# An antibody Fv against formate–tetrahydrofolate ligase

The binder covered a largely helical surface of formate–tetrahydrofolate ligase from Gossypium arboreum, possibly a single domain of it. The patch took in the N-terminus, a short strand, and a loop leading into a central helix, with a C-terminal helix alongside. All structures here were predicted, and every outcome was computed from their interfaces rather than measured.

Target sequence: MLLKDLYDVNPVKRVQVSRNSHGQPVGSEARLLAGYLGIIARNANMLPINYESWHQMPDSNKNQALDNIKERFTLEVSDDYIKKALGKKWSLERP

Starting Fv: VH: EVKLQESGPSLVKPSQTLSLTCSVTGDSGGSGLWSWIRQFPGNRLEYMGFVTQYGYVEYNPSLKSRISITRDTSKNQYYLDLNSVTTEDTAVYYCANDGLDYWGQGTTVTVSS VL: DIELTQSPATLSVTPGNSVSISCRASQSLDEDFYPILVFWYQQKSHESPRLLIKYASTLESGIPSRFSGSGSGTDFTLSINSVETEDLAVYFCQQWSFTPSTFGGGTKLEIK

Computed backbone of the complex, before any changes:
């Protein structure tokens, strides 16, 4: 199954992500998560590219992306922490 | 300790499919990410893609239409298929595990008529 | 794709001296959510690469403490304190923050 197809599939089991002493994702699962955040950030149907900044992106779009990620990964960090990481990737996908 | 070994043909003709096998022995901790990387003449490294223990794959977009990475969990083997090869695909091909902590010895593949 | 530019391309050093190898990214690799996904590898002649440094600054188990990594943003450094003759190799950086993962062009360390 391609990593991009995870977006469309309701997984039976969430990916468990290991963390370092600072609470940051590490290991193979962190690499998978980084790739998936990039896929979500490039999904213009979920996160349109016509906003000037991540701050201007509607909360409904951000929350939809967040829910998609949390359905597929077990993360023990705040919603805002995930949104910040996603926003950084989204901003870099815009020319 | 994990050991990886690449195997497959050393010579492939243009337009054919390059097929390689990575055989894994030892205990990787039951998890990980299995990668294919190639090294061109002149030392340049290219990350080709990976498959995870969950069955997810991701490919380098430059190869996306030509590449397939698969696994056989019963044999503890990982496979690379690269379609429609050209002489520019001549390289040393490595498999690697879990953040690239463990690399195979590499196998040299030459694409030539 | 993120371009990683390594410098110098070749470095010649007398054993016992210290060296630094630079890796510059085409855009910032800083992250708060996860550690900086930058890695350093050593490749000796006729061998496969060996992981030295993970997450920009964490020494891999079994690697001598004379190796260290540092940096953030776009600028990353591999340092070798008191170079030994067995350190003759090509050194590569890698980023995994953005798809596809990419490698630097390599730095050849020569021993005088």
């Amino acid at each position: 199954m391609l990593l991009k197809d995870l977006y469309d599939v309701n997984p039976v089991k969430r990916v468990q992500v290991s963390r370092n002493s600072h609470g940051q994702p590490v290991g193979s699962e962190a690499r998978l998560l980084a790739g998936y955040l990039g896929i979500i950030a490039r999904n213009a149907n979920m996160l349109p590219i016509n906003y000037e900044s991540w701050h201007q992106m509607p909360d409904s779009n951000k929350n939809q992306a967040l829910d998609n990620i949390k359905e597929r990964f077990t993360l023990e960090v705040s919603d805002d922490y995930i949104k910040k990481a996603l926003g950084k990737k989204w901003s870099l996908e815009r020319p | 300790e994990v050991k990886l070994q690449e195997s497959g043909p050393s010579l492939v003709k243009p337009s054919q499919t390059l097929s390689l096998t990575c055989s894994v022995t030892g205990d990787s901790g039951g998890s990980g990410l299995w990668s294919w990387i190639r090294q061109f003449p002149g030392n340049r490294l290219e990350y080709m893609g990976f498959v995870t223990q969950y069955g997810y794959v991701e490919y380098n977009p430059s190869l996306k239409s030509r590449i397939s990475i698969t696994r056989d969990t019963s044999k503890n083997q990982y496979y690379l298929d690269l379609n429609s090869v050209t002489t520019e695909d001549t390289a040393v091909y490595y498999c690697a595990n879990d953040g690239l902590d463990y690399w195979g010895q590499g196998t040299t593949v030459t694409v030539s008529s | 794709d993120i371009e990683l530019t390594q410098s110098p391309a070749t470095l010649s050093v007398t054993p016992g001296n210290s060296v630094s190898i630079s890796c510059r990214a085409s855009q910032s690799l800083d992250e708060d959510f996860y550690p900086i996904l930058v890695f350093w590898y050593q490749q000796k002649s006729h061998e496969s690469p060996r992981l030295l440094i993970k997450y920009a600054s964490t020494l891999e188990s079994g690697i001598p403490s004379r190796f260290s990594g540092s940096g953030s943003g776009t600028d990353f450094t591999l340092s070798i304190n008191s170079v030994e003759t067995e350190d003759l190799a090509v050194y590569f950086c890698q980023q995994w923050s953005f798809t596809p993962s990419t490698f630097g062009g390599g730095t050849k360390l020569e021993i005088k």

Numbering runs sequentially along each chain. Binder residues are marked heavy or light.

## 1. Light Trp96Gln

Checked in silico, light Trp96Gln looked like a downgrade. The CDR-L3 tryptophan had lain against target Arg31, and with glutamine the complex could not be modelled reliably. A broad aromatic face probably suited arginine better than a flexible amide did. The starting design remained the running best.

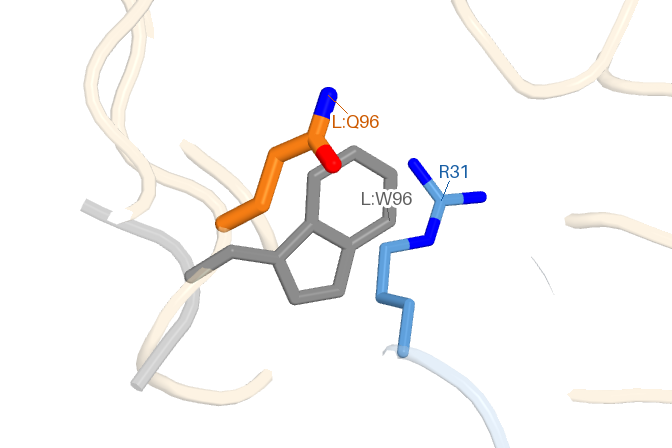
Light Trp96Gln beside target Arg31, with the old side chain gray, the new one orange and target residues blue. Dashes in these pictures mark polar contacts in a single prediction; some don't hold up in repeat predictions, and the text doesn't count them.

## 2. Heavy Phe50Tyr, light Tyr34Leu and Val38Leu

Against the running best, heavy Phe50Tyr with light Tyr34Leu and Val38Leu was predicted to be stronger, and all three were kept. In CDR-L1, light Leu34 retained nonpolar contact with target Pro25 and Ala34 but no longer reached target Leu37. Heavy position 50 still met target Leu32, and light position 38 had no consistent partner. The contacts did not explain the gain.

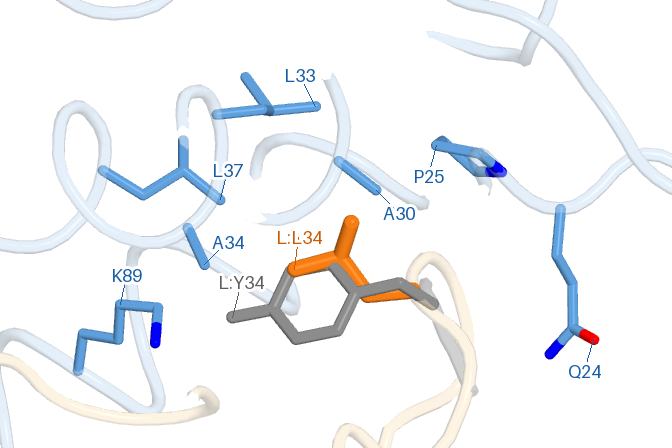
Light Tyr34Leu near target Pro25, Ala34 and Leu37.

## 3. Heavy Val57Thr

Heavy Val57Thr decreased the predicted affinity and was dropped. The CDR-H2 valine had rested on target Leu2 while its backbone hydrogen-bonded to that of target Met1 and Leu3. Threonine gave no dependable pose, perhaps because it swapped a methyl for a hydroxyl beside a hydrophobic neighbor.

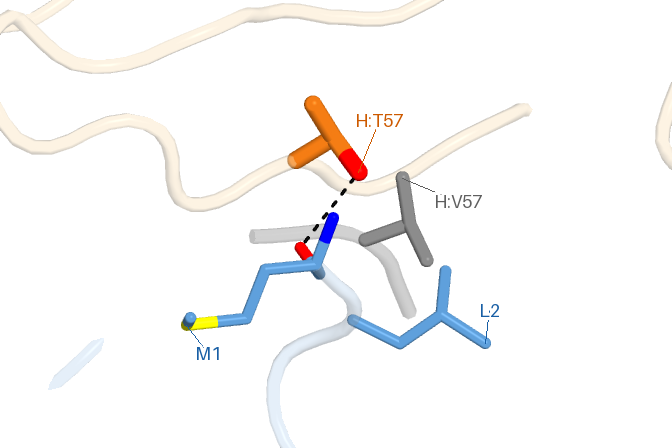
Heavy Val57Thr beside target Met1 and Leu2.

## 4. Light Leu34Ile

Light Leu34Ile looked like a step down in the modelling and was discarded. Leucine had fitted against target Pro25 and Ala34, whereas isoleucine left the binder's placement uncertain. The two are similarly hydrophobic, so branching closer to the backbone may have been the difficulty.

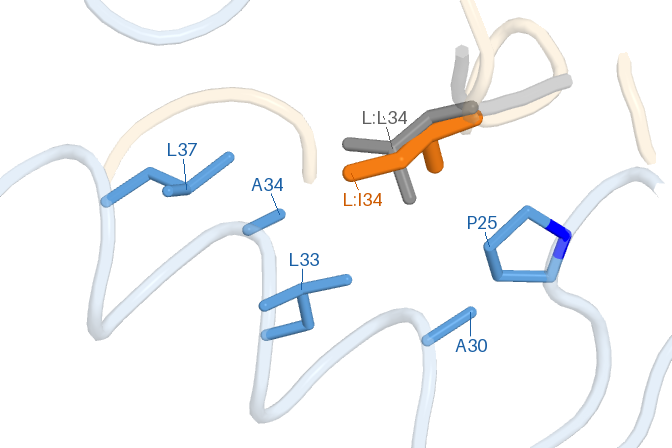
Light Leu34Ile near target Pro25 and Ala34.

## 5. Heavy Gly99Ala, light Glu31Asp and Pro35Phe

Heavy Gly99Ala with light Glu31Asp and Pro35Phe was computed to be far weaker than the running best. Heavy Gly99 had only brushed target Ser28 and Arg31, as light Glu31 had target Lys88 and Lys89. Light Pro35 had sat against target Gln24 and Pro25. No convincing complex emerged. Trading a rigid proline for a bulky aromatic could have disturbed CDR-L1, but the replacements were not tested separately.

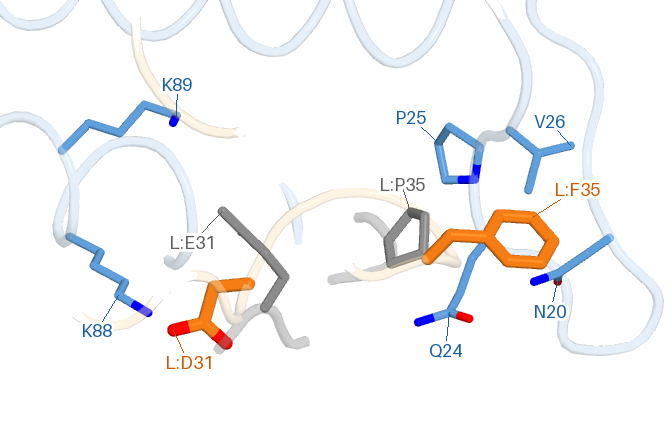
Light Pro35Phe and Glu31Asp, laid onto the earlier pose, near target Gln24, Pro25, Lys88 and Lys89.

## 6. Heavy Leu33Thr, Tyr50Phe and Tyr56Phe

Heavy Leu33Thr, Tyr50Phe and Tyr56Phe together increased the predicted affinity and were carried forward. In CDR-H1, heavy Thr33 hydrogen-bonded to target Ser28, where leucine had only pressed against Ser28 and Arg31. Heavy Phe56 added target Leu2 and Leu32 to the tyrosine's contacts with Met1, Leu3 and Leu6, a hydrophobic cluster that plausibly suited a ring without a hydroxyl. The restored heavy Phe50 merely grazed the target.

The pose also shifted. Light Asp32 gained a salt bridge to target Lys88 and a backbone hydrogen bond to target Tyr81, while heavy Val57 and Glu58 lost contacts at the target's N-terminus. No single replacement could be credited.

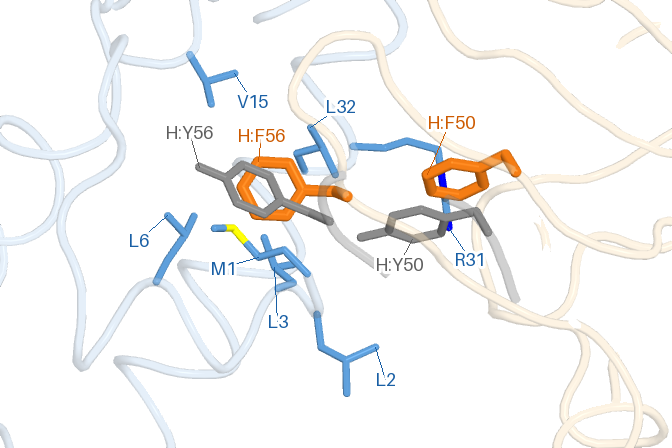
Heavy Tyr56Phe and Tyr50Phe near target Met1, Leu2, Leu3, Leu6 and Leu32.

## 7. Heavy Gly99Pro and light Phe39Tyr

In silico, heavy Gly99Pro with light Phe39Tyr looked like an upgrade and became the running best. Neither position touched the target consistently before or after, though light Leu34 gained contact with target Arg31, and light Tyr55 with target Val26. The effect was presumably indirect, perhaps through proline stiffening CDR-H3.

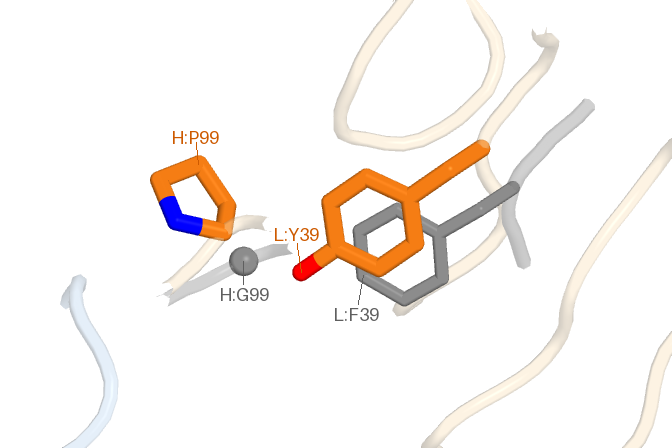
Heavy Gly99Pro and light Phe39Tyr, with no target residue close enough to be drawn.

## 8. Heavy Val57Ile, light Leu34His and Tyr55Glu

Compared with the running best, heavy Val57Ile with light Leu34His and Tyr55Glu was predicted to be much weaker. In CDR-L2, light Tyr55 had covered target Val26 and hydrogen-bonded to the backbone of Gly27, but glutamate scarcely reached Val26. Light His34 kept target Ala30 and picked up Pro25, losing Arg31 and Ala34. Polar side chains at these nonpolar contacts probably outweighed the backbone hydrogen bond that heavy Ile57 made with target Met1.

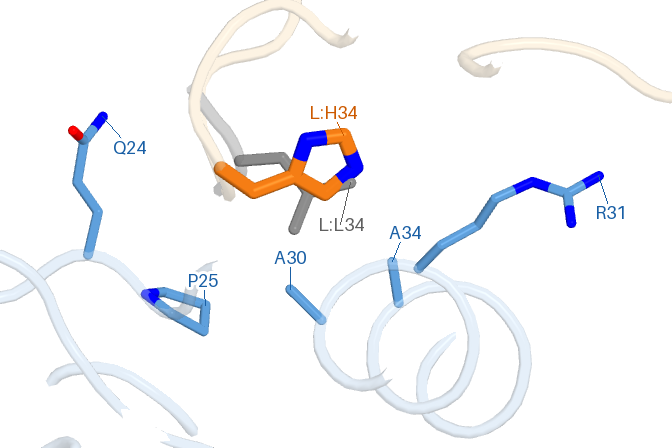
Light Leu34His near target Pro25, Ala30, Arg31 and Ala34.

## 9. Heavy Phe56Thr and light Phe33Tyr

Heavy Phe56Thr with light Phe33Tyr sharply decreased the predicted affinity, leaving no trustworthy pose. Light Phe33 had nestled among target Pro25, Leu33, Ala34, Leu37, Tyr81, Ile82 and Ala85, where a hydroxyl might have been costly to bury. Threonine was probably too small to cover the leucine cluster as heavy Phe56 had. Either could have caused the loss.

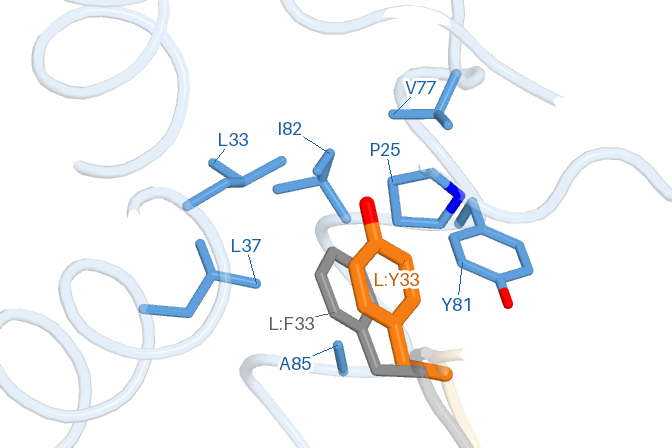
Light Phe33Tyr, laid onto the earlier pose, among target Pro25, Leu33, Leu37, Tyr81, Ile82 and Ala85.

## 10. Heavy Tyr54Asn and Phe56Tyr

Modelled together, heavy Tyr54Asn and Phe56Tyr looked like a major downgrade. In CDR-H2, Tyr54 had lain on target Val15 and Glu29 and hydrogen-bonded to the backbone of Gln16. In a shifted pose, the shorter asparagine met target Pro11 and Lys13 instead, bonding to the latter's backbone. Heavy Tyr56 lost target Leu6, and heavy Thr33 lost its bond to target Ser28. The new contacts apparently did not compensate.

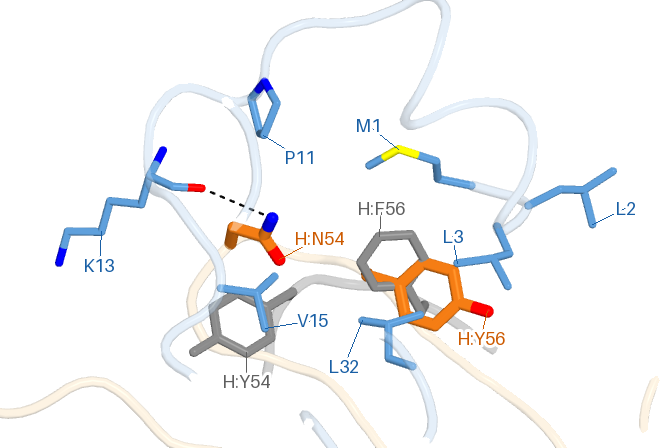
Heavy Phe56Tyr and Tyr54Asn near target Leu3, Pro11, Lys13, Val15 and Leu32.

## 11. Heavy Tyr54Phe, light Phe33Tyr and Pro35Leu

Heavy Tyr54Phe with light Phe33Tyr and Pro35Leu came out far weaker than the running best in the prediction, with no settled binding mode. Heavy position 54 lost the hydroxyl that had probably bonded to target Gln16, while light position 33 gained one in a hydrophobic pocket. The light-chain proline beside target Gln24 was also gone. Their separate effects were unknown.

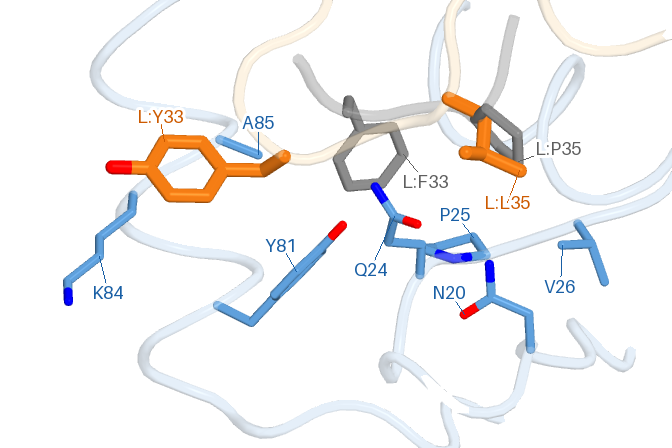
Light Phe33Tyr and Pro35Leu near target Gln24, Pro25, Tyr81 and Ala85.

## 12. Heavy Asp98Thr, light Phe33Asp and Trp96Asp

Heavy Asp98Thr with light Phe33Asp and Trp96Asp greatly lowered the expected affinity, and the binder could not be placed reliably. In CDR-H3, heavy Asp98 had hydrogen-bonded to the backbone of target Ser28. The light-chain replacements put carboxylates where rings had filled the hydrophobic pocket and flanked target Arg31. Any attraction to the arginine seemingly could not offset these changes.

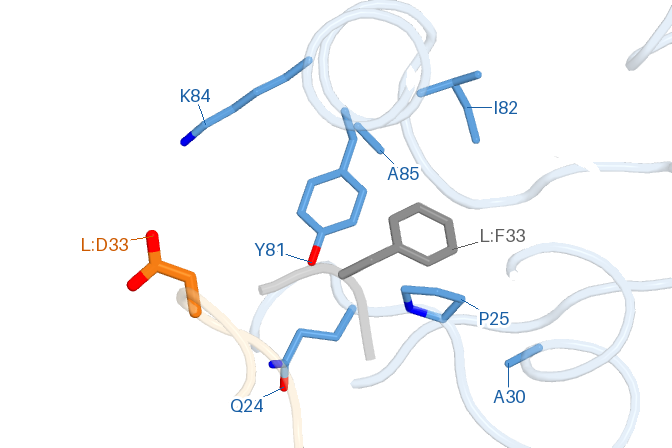
Light Phe33Asp, laid onto the earlier pose, near target Pro25, Tyr81, Ile82 and Ala85.

## 13. Heavy Thr33Pro

Checked computationally, heavy Thr33Pro looked like a downgrade and was set aside. Proline still touched target Ser28 but, lacking a hydroxyl and a backbone NH, made no hydrogen bond to it. This suggested that the bond mattered, though proline might also have strained the loop.

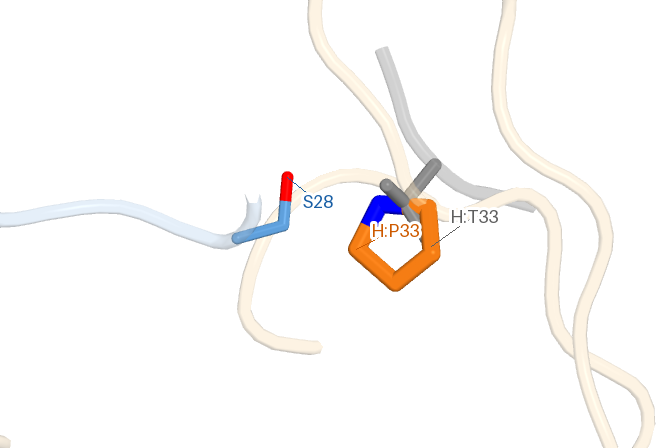
Heavy Thr33Pro beside target Ser28.

## 14. Heavy Tyr54Gly and Asp98Gly, light Trp96Ala

Relative to the running best, heavy Tyr54Gly and Asp98Gly with light Trp96Ala was predicted to be far weaker. Heavy Gly54 lost target Val15, Gln16 and Glu29, heavy Gly98 let go of target Ser28, and light Ala96 hardly reached target Arg31. Hydrogen bonds from heavy Thr33 and light Asp32 also disappeared. The smaller residues probably left too little surface against the target.

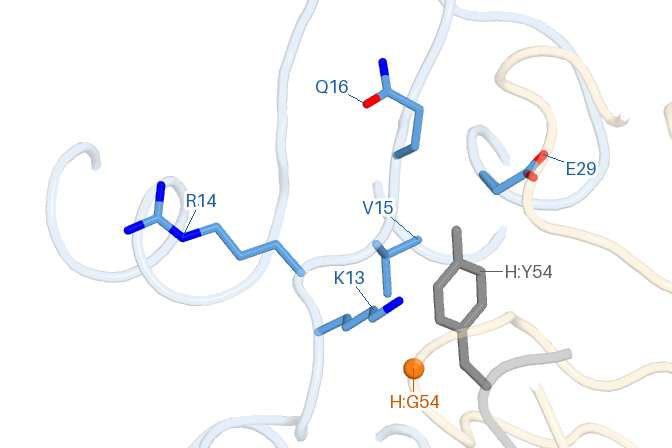
Heavy Tyr54Gly near target Val15, Gln16 and Glu29.

## 15. Light Leu37Gln

Light Leu37Gln increased the predicted affinity and was kept. The CDR-L1 leucine had simply leaned on target Arg31. Glutamine preserved that contact and added a hydrogen bond, and light Tyr39 now bonded to the same arginine. Supplying acceptors for the guanidinium group was the likely benefit.

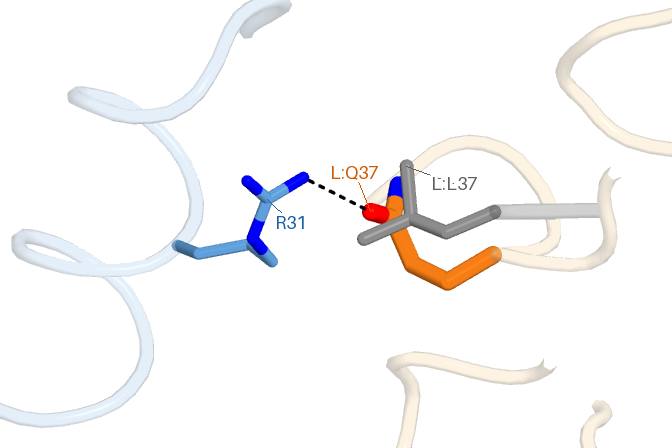
Light Leu37Gln beside target Arg31.

## 16. Heavy Tyr54Gly, light Pro35Arg and Gln37Leu

In silico, heavy Tyr54Gly with light Pro35Arg and Gln37Leu looked like a large step down, and no credible pose was found. It removed the ring on target Val15, the proline against target Gln24 and the amide bonded to target Arg31. Any of these might have contributed.

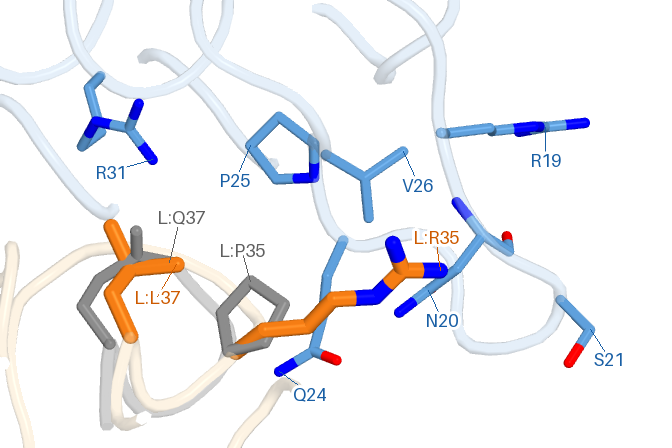
Light Pro35Arg and Gln37Leu, laid onto the earlier pose, near target Gln24, Pro25 and Arg31.

## The resulting design and what the target wanted

Variant 15 was the best overall, predicted to bind far better than the start, with moderate confidence in its interface. It carried heavy Leu33Thr, Tyr56Phe and Gly99Pro, and light Tyr34Leu, Leu37Gln, Val38Leu and Phe39Tyr.

Final Fv: VH: EVKLQESGPSLVKPSQTLSLTCSVTGDSGGSGTWSWIRQFPGNRLEYMGFVTQYGFVEYNPSLKSRISITRDTSKNQYYLDLNSVTTEDTAVYYCANDPLDYWGQGTTVTVSS VL: DIELTQSPATLSVTPGNSVSISCRASQSLDEDFLPIQLYWYQQKSHESPRLLIKYASTLESGIPSRFSGSGSGTDFTLSINSVETEDLAVYFCQQWSFTPSTFGGGTKLEIK

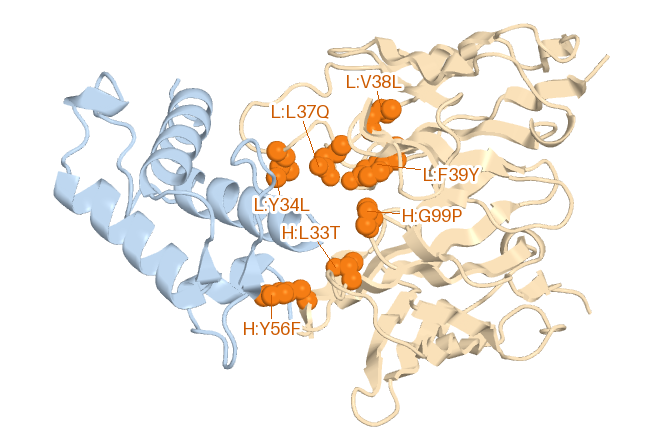
The final complex, with the target pale blue, the binder pale orange and side chains that differ from the start as orange spheres.

The predictions favored two hydrophobic anchors: light Phe33 between the target's helices and heavy Phe56 on its N-terminal leucines. Between them, target Arg31 was best met by an aromatic face from light Trp96, hydrogen bonds from light Gln37 and Tyr39, and a salt bridge from heavy Asp98. Target Ser28 took hydrogen bonds from heavy Thr33 and Asp98. Heavy Tyr54 and light Tyr55 combined packing with bonds to the target's backbone, and light Asp32 paired with target Lys88.

Single replacements argued against light Gln96 and Ile34, and heavy Thr57 and Pro33. Making the anchors more polar, shrinking the contacting aromatics and replacing light Pro35 were also disfavored, although that evidence came from combined replacements.